Interviewer: We start with an antibody Fv against a RelE/ParE family toxin from a Bacillota type II toxin-antitoxin system.

The starting design: VH: QVQLQESGPGLVKPSQTLSLTCSFSGFDSLFFIMGIGWIRQPSGKGLEWLAYIRDYVPPKYNPSLKSRLTISKDTSKNQVSLKITSVTAADTAVYFCARREQPAFDYWGQGTLVTVSS VL: DIQMTQSTSSLSASVGDRVTITCRASQRINKYLAWYQQKPGKAVKLLIYYNNKLQSGVPSRFSGSGSGTDYTLTISSLQQEDFATYFCQQALISPYTFGQGTKLEIK

The target: MFEIIYSKKAVKFLKKQDKPTQKRIVTAISKLPLEGDIKKLQGVEGYRLRVGNFRVLFDVNGVIIDIIDIGNRGQIYKGV

Predicted structure:
């Protein structure tokens, strides 16, 4: 039902990761919005999915899940 | 650069299985963000999406043909295959493979004609 | 399934004309709409995605607009090479359905 769309920023982050890490993050993303360690963000639009030490910022637009950014937990909140 | 090319049997008899192959090049290692879909076009008619595959998630199929379709990927050969079982004359069409990256098919092959005839 | 309707099957125009091709969805598609150009003997070419985003390498005379269920492709100054069939497609949810096509003929 839901369609997943990755931002250029998210794609760039994933390109730098090894295959097992790519698979772990992408598999977790594929279960959105129904499953995962999800929190609504404070003060801004969107949600955060936790995948181990990684954080995935996403938004929901109807049946579209927009993956806005992916990073390590210390790095990802830097630009927000 | 991204290139896709379809190959198929040309002629298939009714009730047989139609097998198509999409050979691609210029793809990077990001087959989990983008994927390959199949679209067909009967002569003088519109386009019909059939199936879509990418890594780590189940394939998607057009429900109008769902049990007749199987899409699979062979990463070692840079190939995606589509099978359509129990074909009839209604399956006569030009078959295209195409890359879907964002919500759009941004690169297409030239197409291969498949005729289903006795 | 979401049905896509292009009510005009063919259209004639002259070089230099402004041409508008319309597409209607059977339900709201939130601007997840693409436009494609098909010429005989050529690969299908993506023109516009997400309603109004121009694909790389596509001339700026092509533009898309619309919202909800009603969408248009506009060619601002028709050129000889624009003779083709144009398809819309909804890209919101599978099955990713296409309109029937509009054949643009140059007078």
């Amino acid at each position: 039902m839901f369609e997943i769309i990755y931002s250029k920023k998210a794609v760039k982050f994933l390109k730098k990761q090894d295959k097992p890490t790519q698979k772990r993050i992408v598999t977790a993303i594929s279960k959105l919005p129904l499953e995962g360690d999800i929190k609504k963000l404070q003060g801004v639009e969107g949600y955060r999915l936790r995948v181990g030490n990684f954080r995935v910022l996403f938004d929901v637009n109807g049946v579209i899940i927009d993956i806005i950014d992916i990073g390590n937990r210390g790095q990802i909140y830097k630009g927000v | 650069q991204v290139q896709l090319q379809e190959s198929g049997p040309g002629l298939v008899k009714p009730s047989q299985t139609l097998s198509l192959t999409c050979s691609f090049s210029g793809f990077d290692s990001l087959f989990f963000i983008m994927g390959i879909g199949w679209i067909r076009q009967p002569s003088g008619k519109g386009l019909e999406w059939l199936a879509y595959i990418r890594d780590y998630v189940p394939p998607k199929y057009n429900p109008s043909l769902k049990s007749r379709l199987t899409i699979s990927k062979d990463t070692s050969k840079n190939q995606v295959s589509l099978k359509i079982t129990s074909v009839t004359a209604a399956d006569t069409a030009v078959y295209f493979c195409a890359r879907r990256e964002q919500p759009a098919f941004d690169y297409w092959g030239q197409g291969t004609l498949v005729t289903v005839s006795s | 399934d979401i049905q896509m309707t292009q009510s005009t099957s063919s259209l004639s125009a002259s070089v230099g004309d402004r041409v508008t091709i319309t597409c209607r969805a059977s339900q709201r598609i939130n601007k997840y709409l693409a436009w494609y150009q098909q010429k005989p003997g050529k690969a299908v070419k993506l023109l516009i995605y997400y309603n109004n985003k121009l694909q790389s390498g596509v001339p700026s005379r092509f533009s898309g607009s619309g919202s909800g269920t009603d969408y248009t492709l506009t060619i601002s100054s028709l050129q000889q090479e624009d003779f083709a069939t144009y398809f819309c497609q909804q890209a919101l949810i599978s099955p990713y359905t296409f309109g029937q096509g509009t054949k643009l003929e140059i007078k």

How does the design sit?

Designer: Everything said here about binding comes from computed structures, not measurements. Numbering is sequential along each chain, and binder residues are marked VH or VL. The first two VH loops lie against the target's helices, while VH Lys60, VH Arg100 and VL Tyr96 gather around its strand residue Glu3. VL also covers target Ile5, Val63 and Ile64.

Interviewer: What does VH V57Y do?

Designer: The valine, in CDR-H2, only grazes target Ser30. Predicted affinity rises, making this the working design. Tyrosine rests against target Ile4, Val26 and Ser30 and hydrogen-bonds to Tyr6, probably filling space between strand and helix that valine cannot reach.

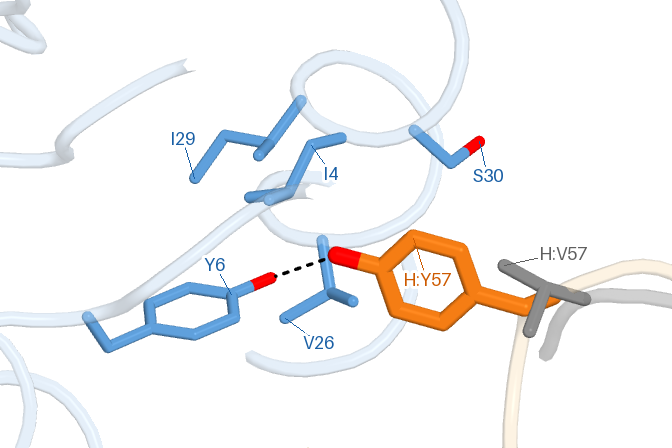
VH V57Y, old side chain gray and new orange, with target Ile4, Tyr6, Val26 and Ser30 in blue. Here and below, any dashes link polar atoms that lie close in one sampled model; the discussion ignores those that don't recur across predictions.

Interviewer: And VH L30D with VH Y56F?

Designer: The leucine touches target Leu14 and Lys15, the tyrosine target Lys23 and Val26. Predicted affinity falls, so neither edit stays. Aspartate forms a salt bridge to Lys15 but leaves Leu14, while phenylalanine keeps the ring's contacts. Either edit could be responsible.

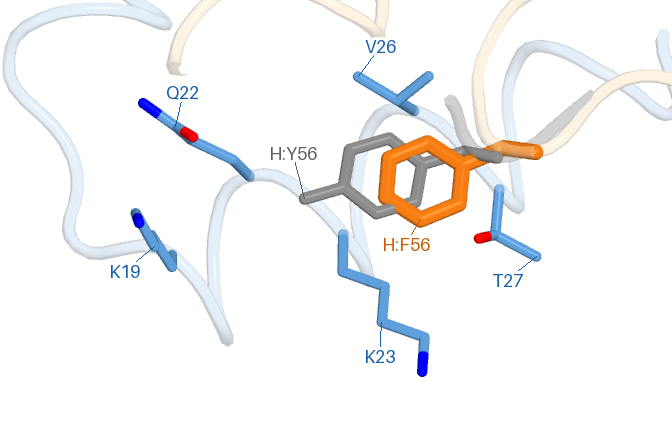
VH Y56F beside target Lys23 and Val26.

Interviewer: What about VH Y56M alone?

Designer: This removes the ring lying against target Lys23 and Val26. Predicted affinity falls, and tyrosine stays. Methionine touches target Val26 and Thr27, and VH Asp28 regains a salt bridge to target Lys15. A flat ring may cover this helix better.

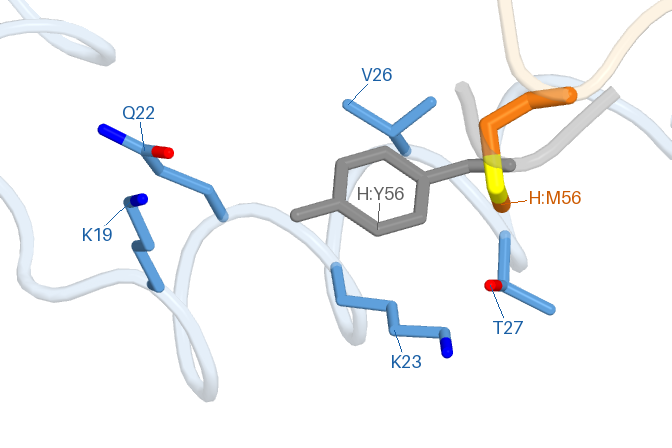
VH Y56M with target Lys23, Val26 and Thr27.

Interviewer: Suppose VH L30I comes with VH I33L?

Designer: In CDR-H1, the original leucine meets target Leu14 and Lys15, the isoleucine target Tyr6 and Val11. The pair is dropped because predicted affinity falls. VH Ile30 keeps the same partners, but VH Leu33 shifts to target Val26, and VL Leu92 loses target Val63. That rearrangement may be the cost.

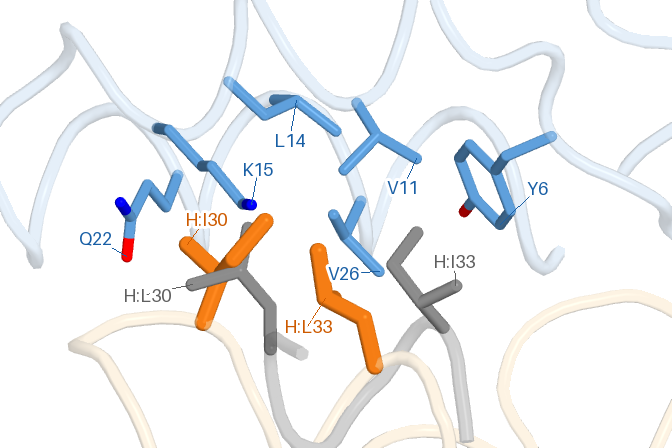
VH L30I and I33L among target Tyr6, Val11, Leu14, Lys15 and Val26.

Interviewer: How does VL I93S fare?

Designer: In the working design, this CDR-L3 isoleucine just brushes target Met1. Predicted affinity is about level, and the edit is set aside. Serine skims target Val63, so neither side chain seems to contribute much.

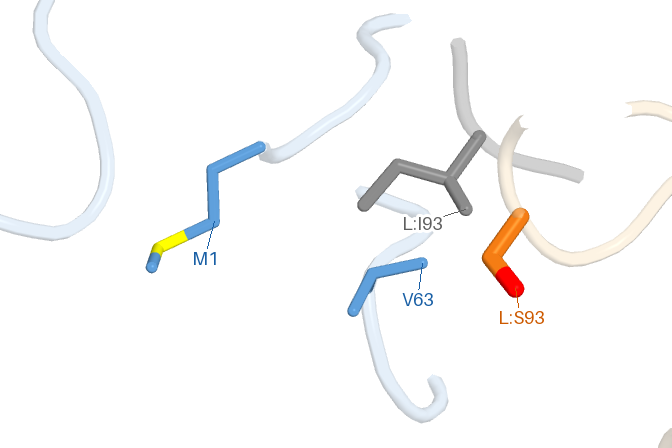
VL I93S near target Met1 and Val63.

Interviewer: And VH K60R together with VL I93S?

Designer: The lysine forms a salt bridge with target Glu3, and the isoleucine brushes target Met1. Predicted affinity rises, and both edits carry forward. Arginine keeps the bridge, lies against Met1 and hydrogen-bonds to the backbone of target Phe2, while serine stays peripheral. Since serine alone changes little, arginine's longer reach and extra donors probably explain the gain.

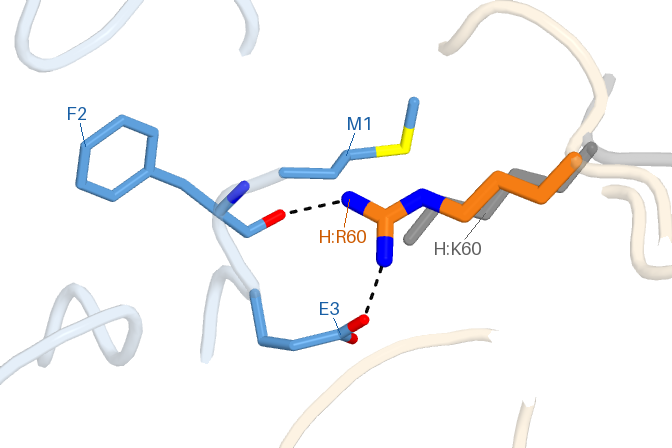
VH K60R with target Met1, Phe2 and Glu3.

Interviewer: What happens with VL L92Y?

Designer: The leucine sits against target Val63 and Ile64. With tyrosine, predicted affinity rises, and the edit is kept. It retains those contacts, adds target Gly62 and hydrogen-bonds to Val63's backbone, which likely suits a ring with a polar tip. Elsewhere, VH Arg54 engages target Glu3 and the Ile4 backbone, and VH Pro103 meets target Ile5, though VL Tyr96 loses its packing against Glu3.

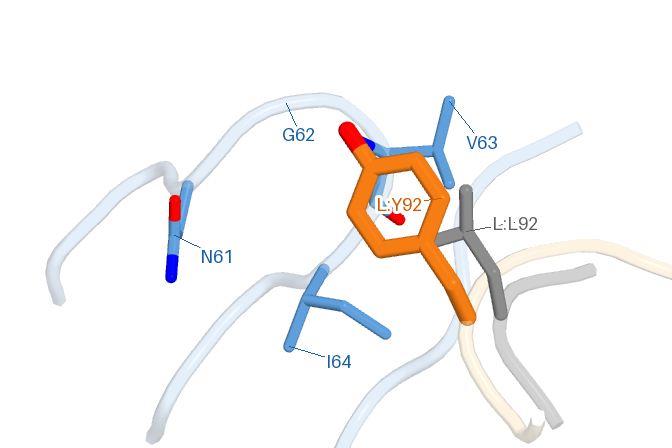
VL L92Y beside target Gly62, Val63 and Ile64.

Interviewer: What of VH F32N with VH R100E?

Designer: The phenylalanine touches target Gln22 and Val26, and the arginine pairs with target Glu3. Predicted affinity falls sharply, and both edits are discarded. Asparagine hardly reaches the helix, and glutamate holds no lasting contact. Lost packing and an acid near Glu3 are both plausible causes, which this trial cannot separate.

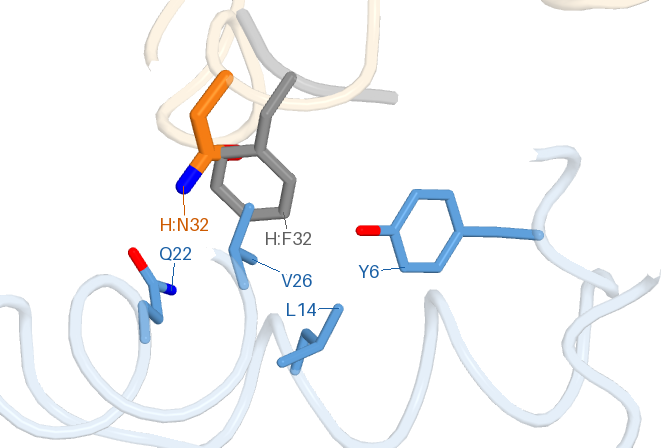
VH F32N with target Gln22 and Val26.

Interviewer: And VH L30D by itself?

Designer: The leucine now rests against target Lys15. There is a large fall in predicted affinity, so leucine remains. Aspartate makes a salt bridge to that lysine, which apparently cannot repay the lost nonpolar contact and the cost of stripping water from a charge.

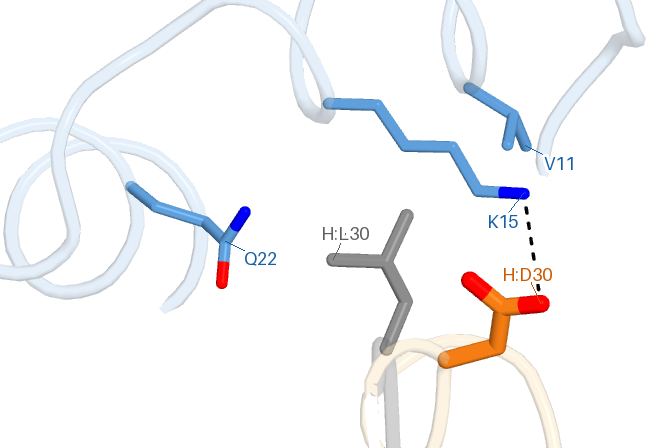
VH L30D near target Val11, Lys15 and Gln22.

Interviewer: What does VH D28E give?

Designer: The aspartate is only glancing target Lys15 at this point. Predicted affinity falls, and the edit is left out. The longer glutamate finds no stable partner, though so small a contact change hardly explains the result.

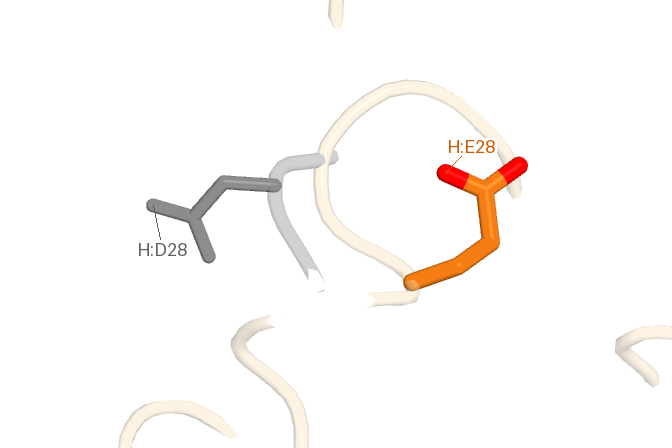
VH D28E, with the old binder overlaid on the new pose.

Interviewer: How about VH L30E?

Designer: This again replaces the leucine against target Lys15. Predicted affinity falls, leaving the working design unchanged. Glutamate both lies along the lysine and pairs with its charge. Its extra carbon may explain why it costs less than aspartate, but the site seems to prefer a nonpolar residue.

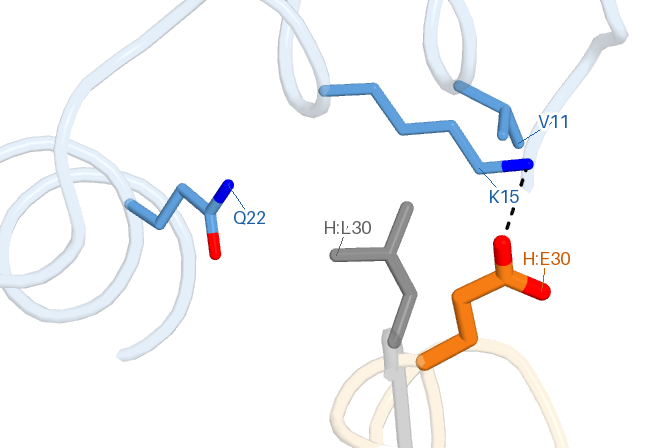
VH L30E near target Val11, Lys15 and Gln22.

Interviewer: And VH Y57G with VH P103Q?

Designer: The tyrosine contacts target Ile4, Tyr6, Val26 and Ser30, and the CDR-H3 proline touches target Ile5. Predicted affinity falls steeply, so both originals stay. Glutamine still reaches Ile5, whereas glycine makes no steady contact. The missing ring is the likelier cause, although both edits could also loosen their loops.

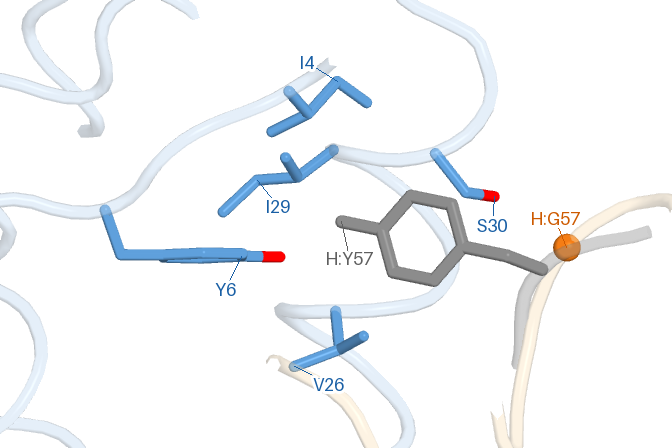
VH Y57G with target Ile4, Tyr6, Val26 and Ser30.

Interviewer: What follows from VH I33V with VH E101N?

Designer: The isoleucine touches target Tyr6 and Val11, and the glutamate has no consistent target partner. Predicted affinity rises, and both edits join the working design. Valine keeps those contacts and asparagine gains none, while VH Phe32 loses target Gln22 and VH Tyr57 loses target Val26. The contacts do not explain the gain, and neither edit can take sole credit.

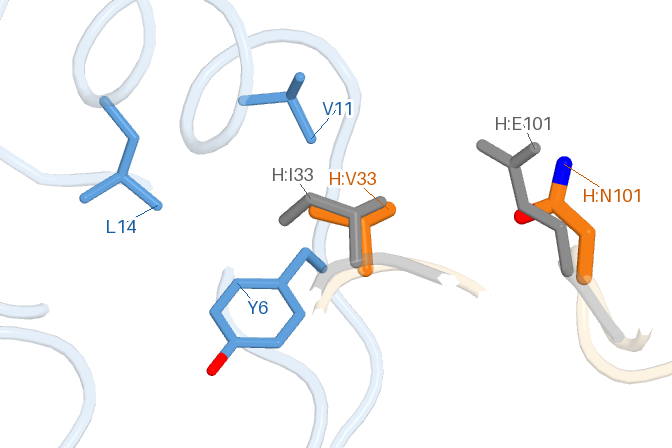
VH I33V and E101N with target Tyr6, Val11 and Leu14.

Interviewer: And VH S29T with VL N30Q?

Designer: The serine grazes target Val11 and Lys15, and the asparagine hydrogen-bonds to target Asn61. Predicted affinity scarcely moves, so neither is adopted. Threonine remains marginal, and glutamine trades the hydrogen bond for packing against Asn61, perhaps an even exchange.

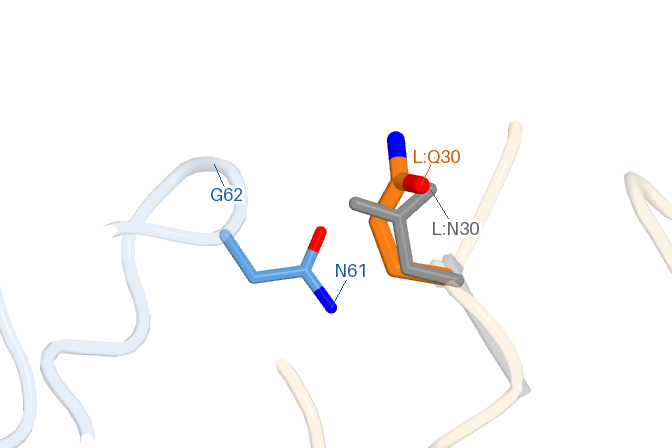
VL N30Q beside target Asn61 and Gly62.

Interviewer: What about VH L30T with VH R60L?

Designer: The leucine contacts target Leu14 and Lys15, the arginine target Met1, Phe2 and Glu3. Predicted affinity falls, and the pair is rejected. Threonine keeps only Lys15, and the new leucine merely brushes Met1. VH Asp28 also loses a backbone hydrogen bond with Lys15, though VH Phe32 regains target Gln22. Losses at either edited site could account for it.

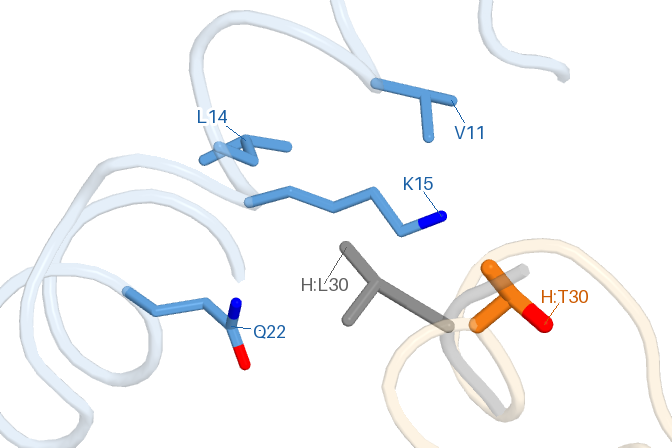
VH L30T with target Leu14 and Lys15.

Interviewer: Which design comes out best overall?

Designer: The one carrying VH I33V, V57Y, K60R and E101N with VL L92Y and I93S. Its predicted affinity is far above the start's, and its interface is modelled with confidence.

Its sequence: VH: QVQLQESGPGLVKPSQTLSLTCSFSGFDSLFFVMGIGWIRQPSGKGLEWLAYIRDYYPPRYNPSLKSRLTISKDTSKNQVSLKITSVTAADTAVYFCARRNQPAFDYWGQGTLVTVSS VL: DIQMTQSTSSLSASVGDRVTITCRASQRINKYLAWYQQKPGKAVKLLIYYNNKLQSGVPSRFSGSGSGTDYTLTISSLQQEDFATYFCQQAYSSPYTFGQGTKLEIK

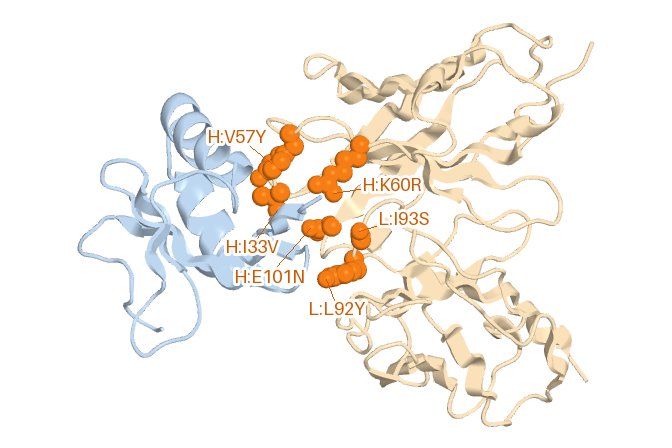
The final complex, target pale blue and binder pale orange, with side chains changed from the start as orange spheres.

Interviewer: So what does this target want from a binder?

Designer: The predictions favor tyrosines that both pack and hydrogen-bond, at VH 57 between the target's strand and helix and at VL 92 beside target Val63. They favor positive charge around target Glu3, supplied by VH Arg54, Arg60 and Arg100. Along the helices, they favor leucine at VH 30 and tyrosine at VH 56, with VH Phe32 and Val33 supported only by paired edits. VL 93 accepts isoleucine or serine.

They argue against acids at VH 30, even when a salt bridge forms, and against lengthening VH Asp28. Paired edits also caution against removing the rings at VH 32 and 57 or the arginines facing target Glu3.